Researcher: The target is a MarR-family DNA-binding transcriptional regulator from Pseudomonadota. Its site is mostly helical, and the binder is an antibody Fv, numbered sequentially along each chain.

Target: MICFALYSASHAMQAAYKPLLDPLGLTYPQYLVLTDLWGQNDQTVGALGRALRLESNTLTPLLKRMEAQGLISRSRDKADERQVRIRLTQEGQAMQARAAHVPGCLLERTGLTLDQASDLRDAITALRDRLLASRD

Starting binder: VH: QVQLVESGGGVVQPGRSLRLSCAASGFTISSARMHWVRQAPGKGLEWVAVIYRNVDRTYSVDSVKGRFTISRDNSKNTLFLQMNSLRAEDTAVYYCAKAVPLLRGLETLDVWGQGTTVTVSS VL: QSVLTQPPSVSAAPGQKVTISCSGSSSNVVFYAISWYQQLPGTAPKLLIYDNNKRPSGIPDRFSGSKSGTSTTLGITGLQTGDEADYYCGTSHFFSSKFVFGGGTKLTVL

In silico complex, binder last:
Amino acid sequence: MICFALYSASHAMQAAYKPLLDPLGLTYPQYLVLTDLWGQNDQTVGALGRALRLESNTLTPLLKRMEAQGLISRSRDKADERQVRIRLTQEGQAMQARAAHVPGCLLERTGLTLDQASDLRDAITALRDRLLASRD
Amino acid sequence: QVQLVESGGGVVQPGRSLRLSCAASGFTISSARMHWVRQAPGKGLEWVAVIYRNVDRTYSVDSVKGRFTISRDNSKNTLFLQMNSLRAEDTAVYYCAKAVPLLRGLETLDVWGQGTTVTVSS
Amino acid sequence: QSVLTQPPSVSAAPGQKVTISCSGSSSNVVFYAISWYQQLPGTAPKLLIYDNNKRPSGIPDRFSGSKSGTSTTLGITGLQTGDEADYYCGTSHFFSSKFVFGGGTKLTVL
Repeated sequence: MICFALYSASHAMQAAYKPLLDPLGLTYPQYLVLTDLWGQNDQTVGALGRALRLESNTLTPLLKRMEAQGLISRSRDKADERQVRIRLTQEGQAMQARAAHVPGCLLERTGLTLDQASDLRDAITALRDRLLASRD
Repeated sequence: QVQLVESGGGVVQPGRSLRLSCAASGFTISSARMHWVRQAPGKGLEWVAVIYRNVDRTYSVDSVKGRFTISRDNSKNTLFLQMNSLRAEDTAVYYCAKAVPLLRGLETLDVWGQGTTVTVSS
Repeated sequence: QSVLTQPPSVSAAPGQKVTISCSGSSSNVVFYAISWYQQLPGTAPKLLIYDNNKRPSGIPDRFSGSKSGTSTTLGITGLQTGDEADYYCGTSHFFSSKFVFGGGTKLTVL
């Protein structure tokens, strides 16, 4: 069953991240937020939610915890005060260097080549996008 | 010896269509993500579109969405760019490029064609 | 409106060293793996450096890539008149399949 394969693989992947993220003091969702901000800092909460496919009721408590840990800052958008912007702190920025080994180590644990990992990612994201488009 | 050769460029009036081709040799075109990149006269490089290697999934720059379609024919080992409703701002040299995967789902463009020129003028 | 920022031009004399920087417009540290492309006058771009600092086969070692703090740089030593070209940094867009380029840097060898 494709649905159980995806479900169980997602949990196995998160479990594989845990030994790599625990020494950094990061949960998997926190790592995803940082990964997105490292690629494009200073985003609205809405933009982060869309990028990570996270509902606001999940994302807001997550961001509050990360702010309390000193990894990010939250502030009102100067152009639209209804929006909250998320920026890396100095510590959040520095975490990128400390986490630099995570993608390579994870790939090694999967036993996949770069081509195989790329193919798998492309197939899964194509399925996701088709399922999301069918709701419209 | 990996090579990409573009063709199908020309001079056309606004609102017309062109189909660009990119013939691949030295590799199977379905084995890589393939891109179109353009360069307007005197300007820098602008990414246009990508097609995935194992699924018919494509993305394009917003300025061409709904007008340009990237596709391929694996039996001919050829990439295409169908360009409809052409505008003056689409005037450029069009390159096809082959991607190679890197970590984190990133990629680089390791092989480029020589380009084909599209001029849209009235 | 490039997501990647490069100086518009650089120049140096033959035999000297030059560096070209590439940085993200909204981030001090680029998560993406930066590639560098050389475009000689009237020719197609050519991959020069990939994954920040790796050279494809056939690229001389006087071309190098490095990370310096929050930016990635292309270094060219022993400049030759044949190095006059436009140089572009580029990367895949994070969390999407889009690709982005810097605005390009024109290198003049005086």

Modeller: Every structure here is computed, and every effect on binding is a judgement of a predicted interface, not a measurement. Binder residues carry VH or VL; all others are the target's. Each mutant is compared with the parent sequence, the best design so far.

Researcher: Does VH Asn54His with VH Arg104Val hurt or help binding?

Modeller: Neither, by prediction, so the parent sequence stays. VH His54 rests against target Asp119, where asparagine makes a hydrogen bond. VH Val104 contacts target Pro103 as arginine does, suggesting that this contact needs no charge.

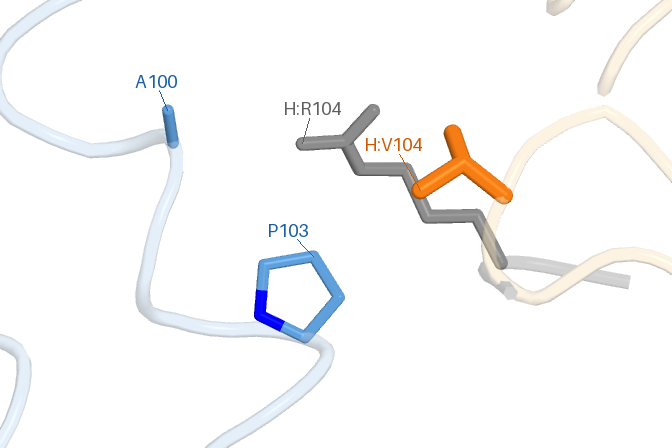
VH Arg104Val beside target Ala100 and Pro103, with the old side chain gray, the new one orange and target residues blue. In every panel, a dashed line is a polar contact in that particular model; the text follows the consensus of the predictions, so the two can differ.

Researcher: Is VH Arg33His with VH Val55Glu an improvement?

Modeller: No, a predicted regression, with no reliable placement of the binder. Histidine would probably forfeit the salt bridge from VH Arg33 to target Asp122, while VH Glu55 could bring a negative charge near that same aspartate.

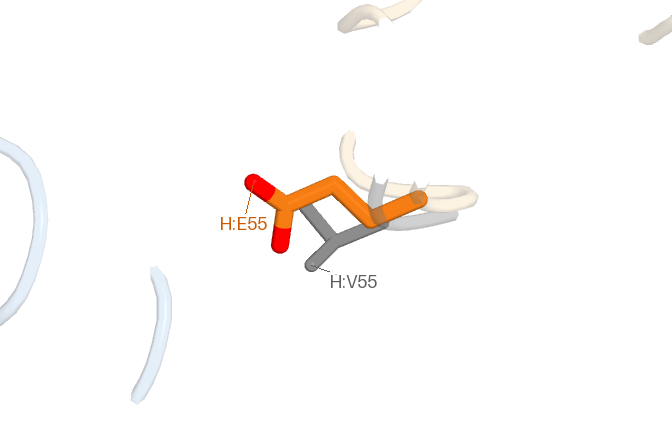
VH Val55Glu, with the old binder overlaid on the new pose and no target residue near enough to draw.

Researcher: Would VH Leu103Trp with VH Gly105Tyr be a step backward?

Modeller: Yes, predicted binding worsens. In the parent sequence, VH Leu103 lies against target Gly104, Leu107 and Leu114, and VH Gly105 grazes Arg121. Two large aromatics may not fit there, though the mutant's pose is too uncertain to tell.

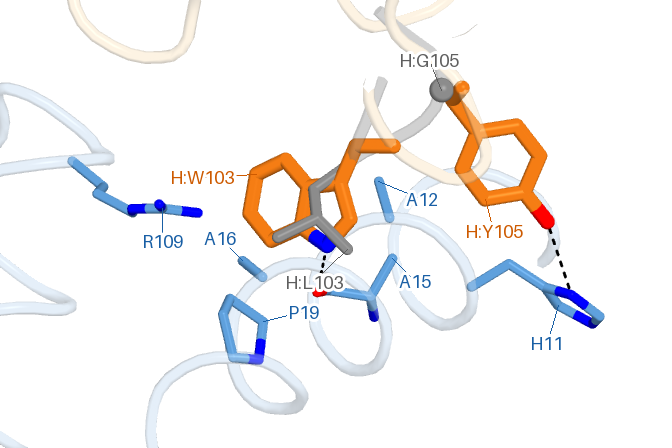
VH Leu103Trp and Gly105Tyr near target His11, Ala15 and Arg109, with the old binder overlaid on the new pose.

Researcher: Does VH Tyr52Lys with VL Tyr32Gln raise, lower or preserve binding?

Modeller: It lowers predicted binding. The VH tyrosine leans on target Asp122 and the VL tyrosine brushes Gly39. Lysine might seem to suit an aspartate, but the mutant has no dependable pose, so contacts cannot explain the loss.

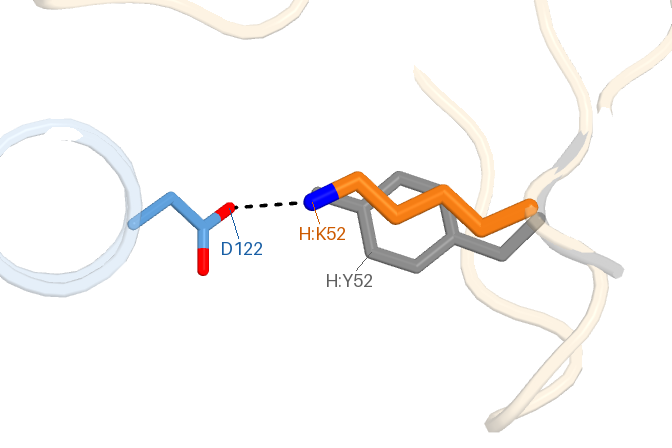
VH Tyr52Lys near target Asp122, with the old binder overlaid on the new pose.

Researcher: Does VH Gly105Ala with VL Phe95Tyr outperform the parent sequence?

Modeller: No, predicted performance is on par. The pose shifts: VL residue 95 leaves target Thr35, Asp36 and Leu52 for Ala51 and Arg53, hydrogen bonding to Ala51's backbone and, through its own backbone, to Arg128. VH Ala105 has no lasting contact. Nearby, packing gained on target Arg121 may help offset losses at Pro103, Leu114 and Asp115.

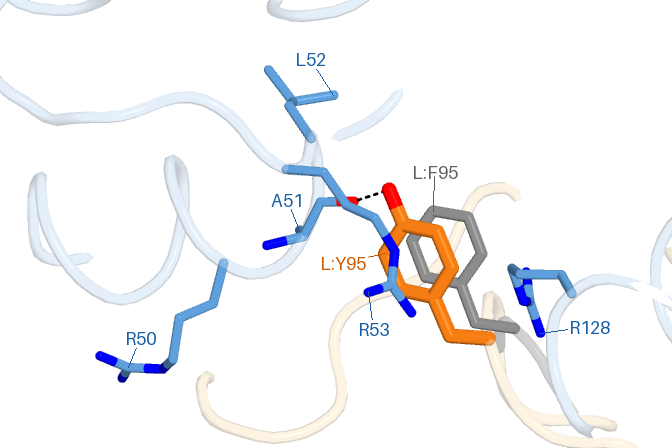
VL Phe95Tyr near target Ala51, Arg53 and Arg128, with the old binder overlaid on the new pose.

Researcher: Do VL Ser26Ile and Ser27Leu help or hurt?

Modeller: They are predicted to hurt, and the pose becomes uncertain. VL Ser26 only skims target Gln40 and Asn41, and VL Ser27 has no stable partner. Greasy side chains may be poor company for that polar loop.

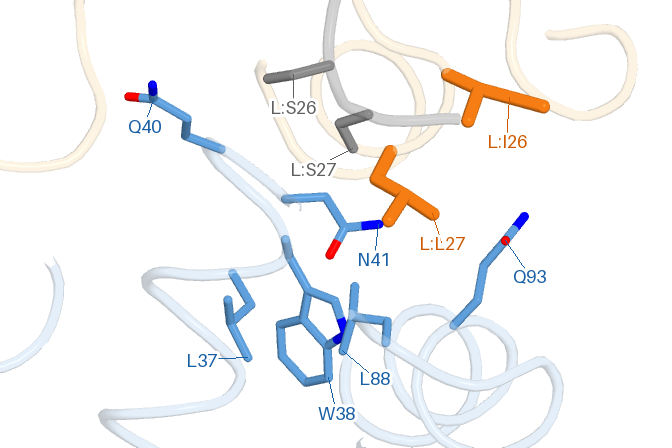
VL Ser26Ile and Ser27Leu near target Trp38, Gln40 and Asn41.

Researcher: Does VH Asn54Arg with VL Phe31Gly represent an improvement?

Modeller: Yes, a large predicted improvement, and this becomes the parent sequence. VH Arg54 replaces a hydrogen bond to target Asp119 with a salt bridge and packing, while VH Arg53 settles against Ser118 and Asp122. VL Gly31 gives up the ring's contacts with Thr35 and Trp38 and just reaches Gly39. Better charge pairing or reduced bulk could be responsible; the pair doesn't separate them.

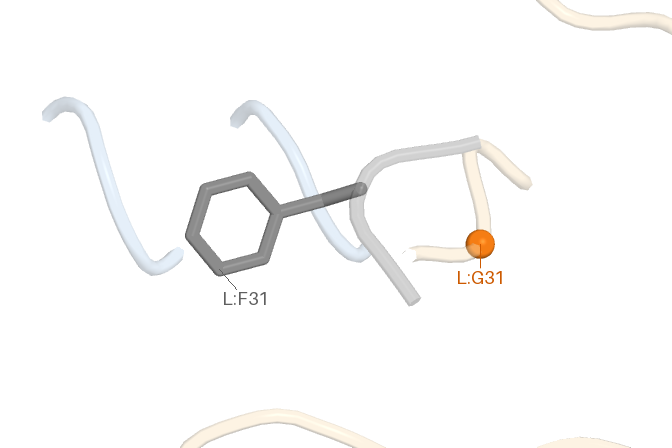
VL Phe31Gly, with the old binder overlaid on the new pose and no target residue near enough to draw.

Researcher: Would VH Pro101Gln with VH Arg104Met set the binder back?

Modeller: Yes, modelled binding worsens. VH Gln101 gains a hydrogen bond to target Ser118 but loses proline's contact with Leu114, and VH Arg53 loses its hold on Ser118 and Asp122. VH Met104 still meets Pro103. Proline's rigidity and nonpolar ring may be what is missed.

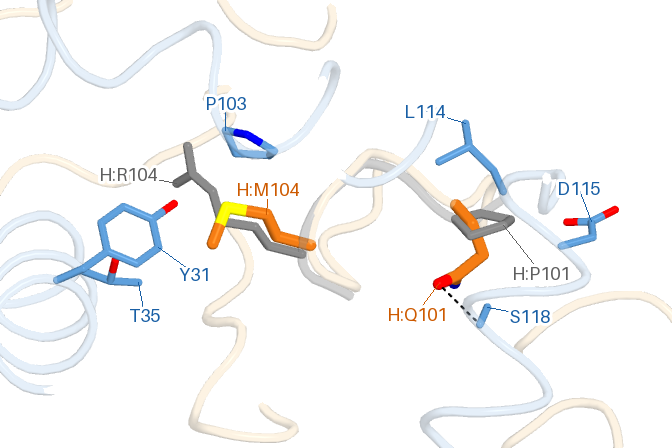
VH Pro101Gln and Arg104Met near target Pro103, Leu114 and Ser118.

Researcher: Is binding raised, lowered or preserved by VH Gly105Asn with VL Ser27Asn?

Modeller: Sharply lowered, in the prediction. VH Asn105 presses on target Arg121, which glycine only grazes, and VL Asn27 remains marginal at Asn41. VH Arg53 loses packing on Asp122, as does VL Phe95 on Leu32. Crowding at Arg121 is plausible, but these modest changes hardly explain so large a drop.

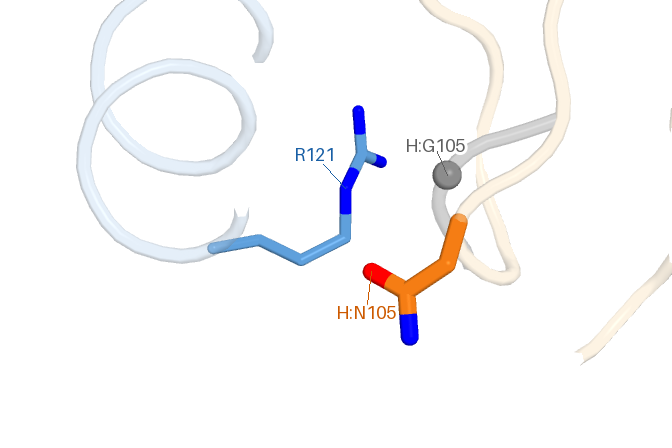
VH Gly105Asn beside target Arg121.

Researcher: Is it fair to say VL Asn28Leu with VL Tyr32Ala beats the parent sequence?

Modeller: No, they are predicted to be about level. Neither new side chain holds a contact, so the tyrosine's packing on target Trp38 and Gln96 disappears. New contacts from VL Ser27 to Asn41, and VL Val30 to Gln93 and Gln96, may compensate.

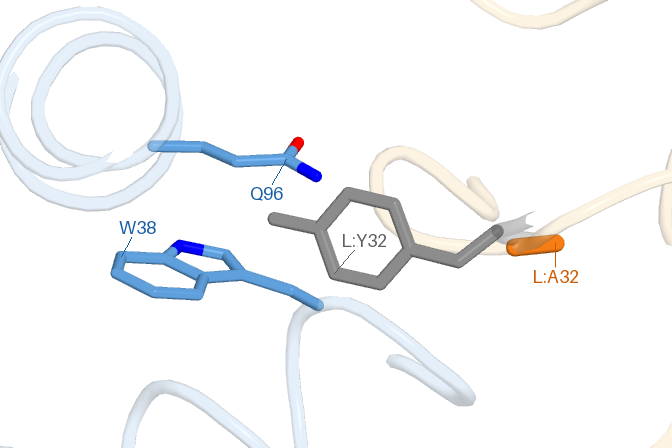
VL Tyr32Ala near target Trp38 and Gln96.

Researcher: Do VH Arg33Tyr and Arg53Lys hurt or help?

Modeller: They hurt predicted binding badly. VH Tyr33 hydrogen bonds to target Arg121 and Asp122 but cannot form the salt bridge. VH Lys53 keeps the bridges to Asp115 and Asp119, yet loses arginine's packing and backbone hydrogen bond at Asp122. Both substitutions thus loosen the grip on Asp122, a likely cause.

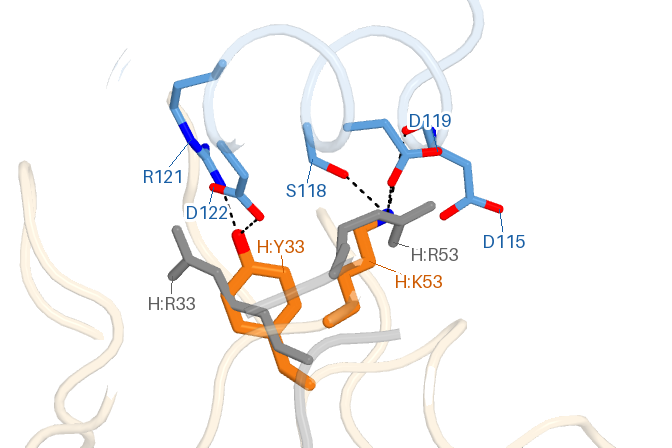
VH Arg33Tyr and Arg53Lys near target Asp115, Asp119, Arg121 and Asp122.

Researcher: Is the mutant with VH Arg53His and VL Val29Tyr an improvement?

Modeller: No, a large computed regression. VH His53, shorter and mostly neutral, offers a hydrogen bond to target Asp119 in place of salt bridges to Asp115 and Asp119 and packing on Ser118 and Asp122. VL Tyr29 makes fuller contact with Gly39, apparently without making up the difference.

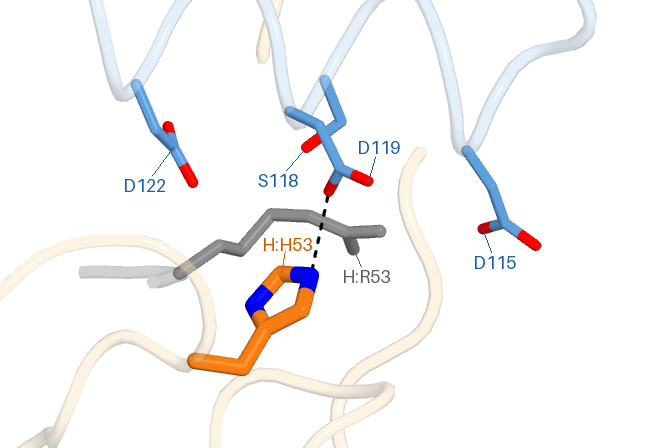
VH Arg53His near target Asp115, Ser118, Asp119 and Asp122.

Researcher: Would VH Arg104Leu with VL Phe95Ala be a step backward?

Modeller: Yes, binding is expected to weaken. VH Leu104 retains target Pro103, but VL Ala95 cannot cover Leu32, Thr35, Asp36 and Leu52 as the phenyl ring does. Vacating that patch is the likelier cost, although VH Arg53 also rearranges.

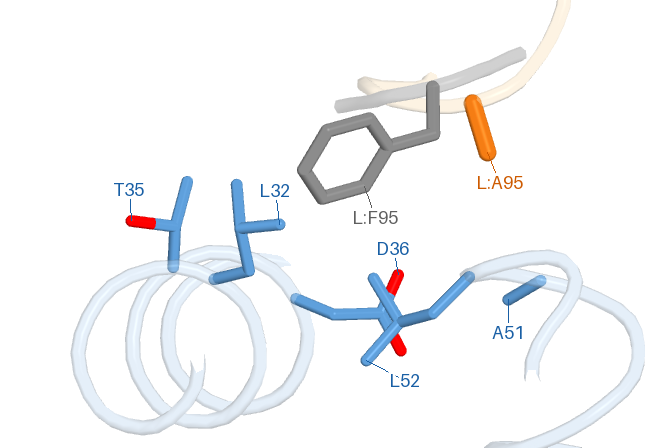
VL Phe95Ala near target Leu32, Thr35, Asp36 and Leu52.

Researcher: Does VH Tyr52Leu with VL Phe94Leu raise, lower or preserve binding?

Modeller: It raises predicted binding, and both substitutions carry forward. VH Leu52 keeps target Asp122 and adds Thr125. VL Leu94 stays on Thr35 but releases Gly39, which VL Tyr32 takes up while leaving Gln96. Leucine may fit better than a ring at one or both positions.

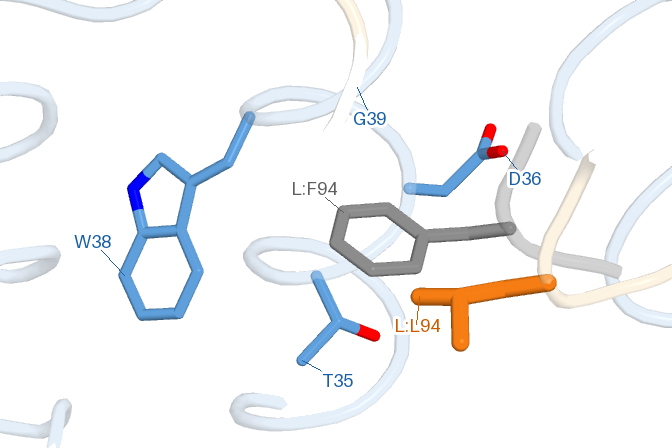
VL Phe94Leu near target Thr35, Asp36, Trp38 and Gly39.

Researcher: Does VH Arg57Gln with VL Ser97Glu outperform that parent sequence?

Modeller: Yes, it is predicted to, and it takes over. VH Gln57 keeps target Ala126 and lets go of Asp129. VL Glu97 reaches Thr125, whereas serine has no regular contact. Less positive charge may suit the neighbourhood of target Arg128 and Arg130, but neither substitution can be credited alone.

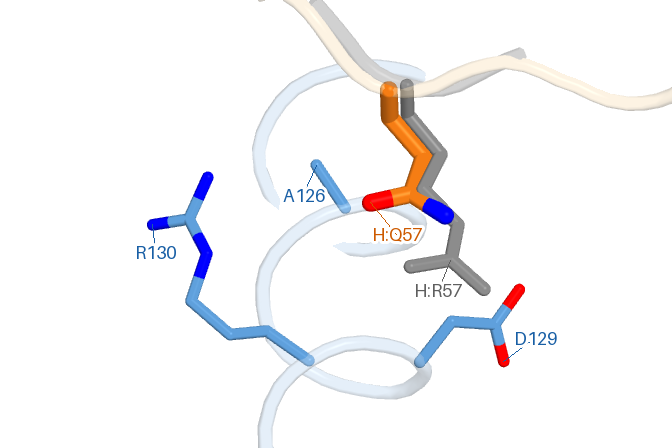
VH Arg57Gln near target Ala126, Asp129 and Arg130.

Researcher: Do VH Arg53Leu and Arg54Gln help or hurt?

Modeller: They are predicted to hurt greatly. VH Leu53 preserves packing on target Ser118 and Asp122, and the backbone hydrogen bond to the latter, while VH Gln54 scarcely reaches Asp119. The salt bridges to Asp115 and Asp119 vanish, suggesting that packing cannot replace charge here.

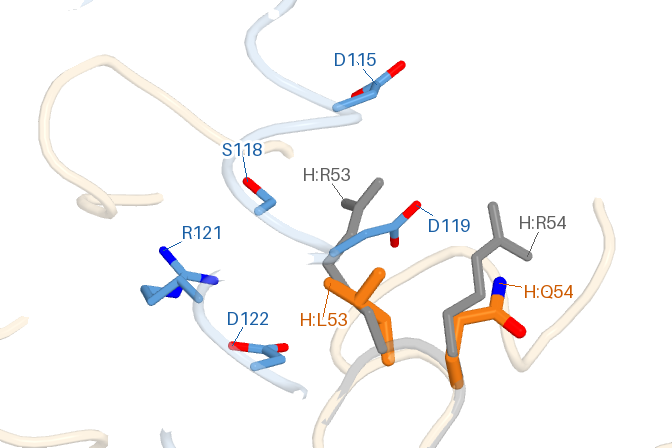
VH Arg53Leu and Arg54Gln near target Asp115, Asp119 and Asp122.

Researcher: Do VH Leu103Phe and Arg104Ser amount to an improvement?

Modeller: No, predicted binding is neither better nor worse, so the parent sequence stands. VH Phe103 keeps target Leu107 and exchanges Gly104 for Leu114, while VH Ser104 only brushes Pro103. Packing gained on Ser118 and Trp38 may balance VL Glu97's loss of Thr125.

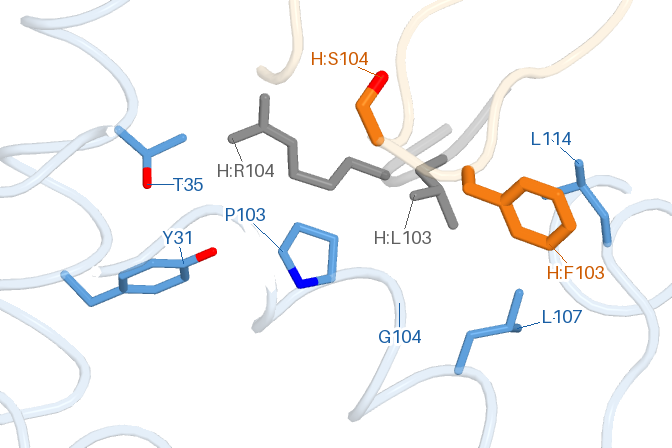
VH Leu103Phe and Arg104Ser near target Pro103, Gly104, Leu107 and Leu114.

Researcher: Which design ranks highest overall?

Modeller: The one combining VH Tyr52Leu, Asn54Arg and Arg57Gln with VL Phe31Gly, Phe94Leu and Ser97Glu. Its predicted binding is far better than the start's, with a confidently modelled interface.

Final binder: VH: QVQLVESGGGVVQPGRSLRLSCAASGFTISSARMHWVRQAPGKGLEWVAVILRRVDQTYSVDSVKGRFTISRDNSKNTLFLQMNSLRAEDTAVYYCAKAVPLLRGLETLDVWGQGTTVTVSS VL: QSVLTQPPSVSAAPGQKVTISCSGSSSNVVGYAISWYQQLPGTAPKLLIYDNNKRPSGIPDRFSGSKSGTSTTLGITGLQTGDEADYYCGTSHLFSEKFVFGGGTKLTVL

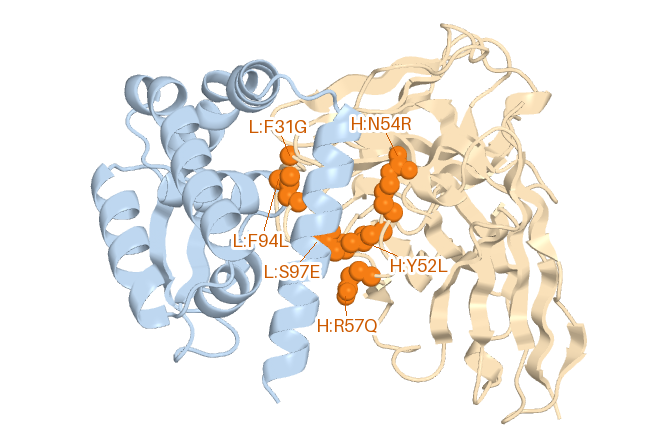
The final complex, with the target pale blue, the binder pale orange and side chains differing from the start as orange spheres.

Researcher: What does this target want from a binder?

Modeller: The predictions favor arginines at VH 33, 53 and 54, facing the acidic helix that carries target Asp115, Asp119 and Asp122. Around them they favor nonpolar packing: VH Pro101 on Leu114, leucine or phenylalanine at VH 103 on Leu107, and VL Phe95 on Leu32 and Leu52.

They also favor, as pairs, leucines at VH 52 and VL 94, and VH Gln57 with VL Glu97 by target Ala126 and Thr125. VL Gly31, which arrives with VH Arg54, ends up hydrogen bonding backbone to backbone with target Trp38. VH 104 appears more tolerant.

They argue against replacing the three central arginines, stripping the ring from VL 95, going larger than alanine at VH 105, or making VL 26 and 27 greasy. Since the substitutions come in pairs, each single-position preference remains an inference.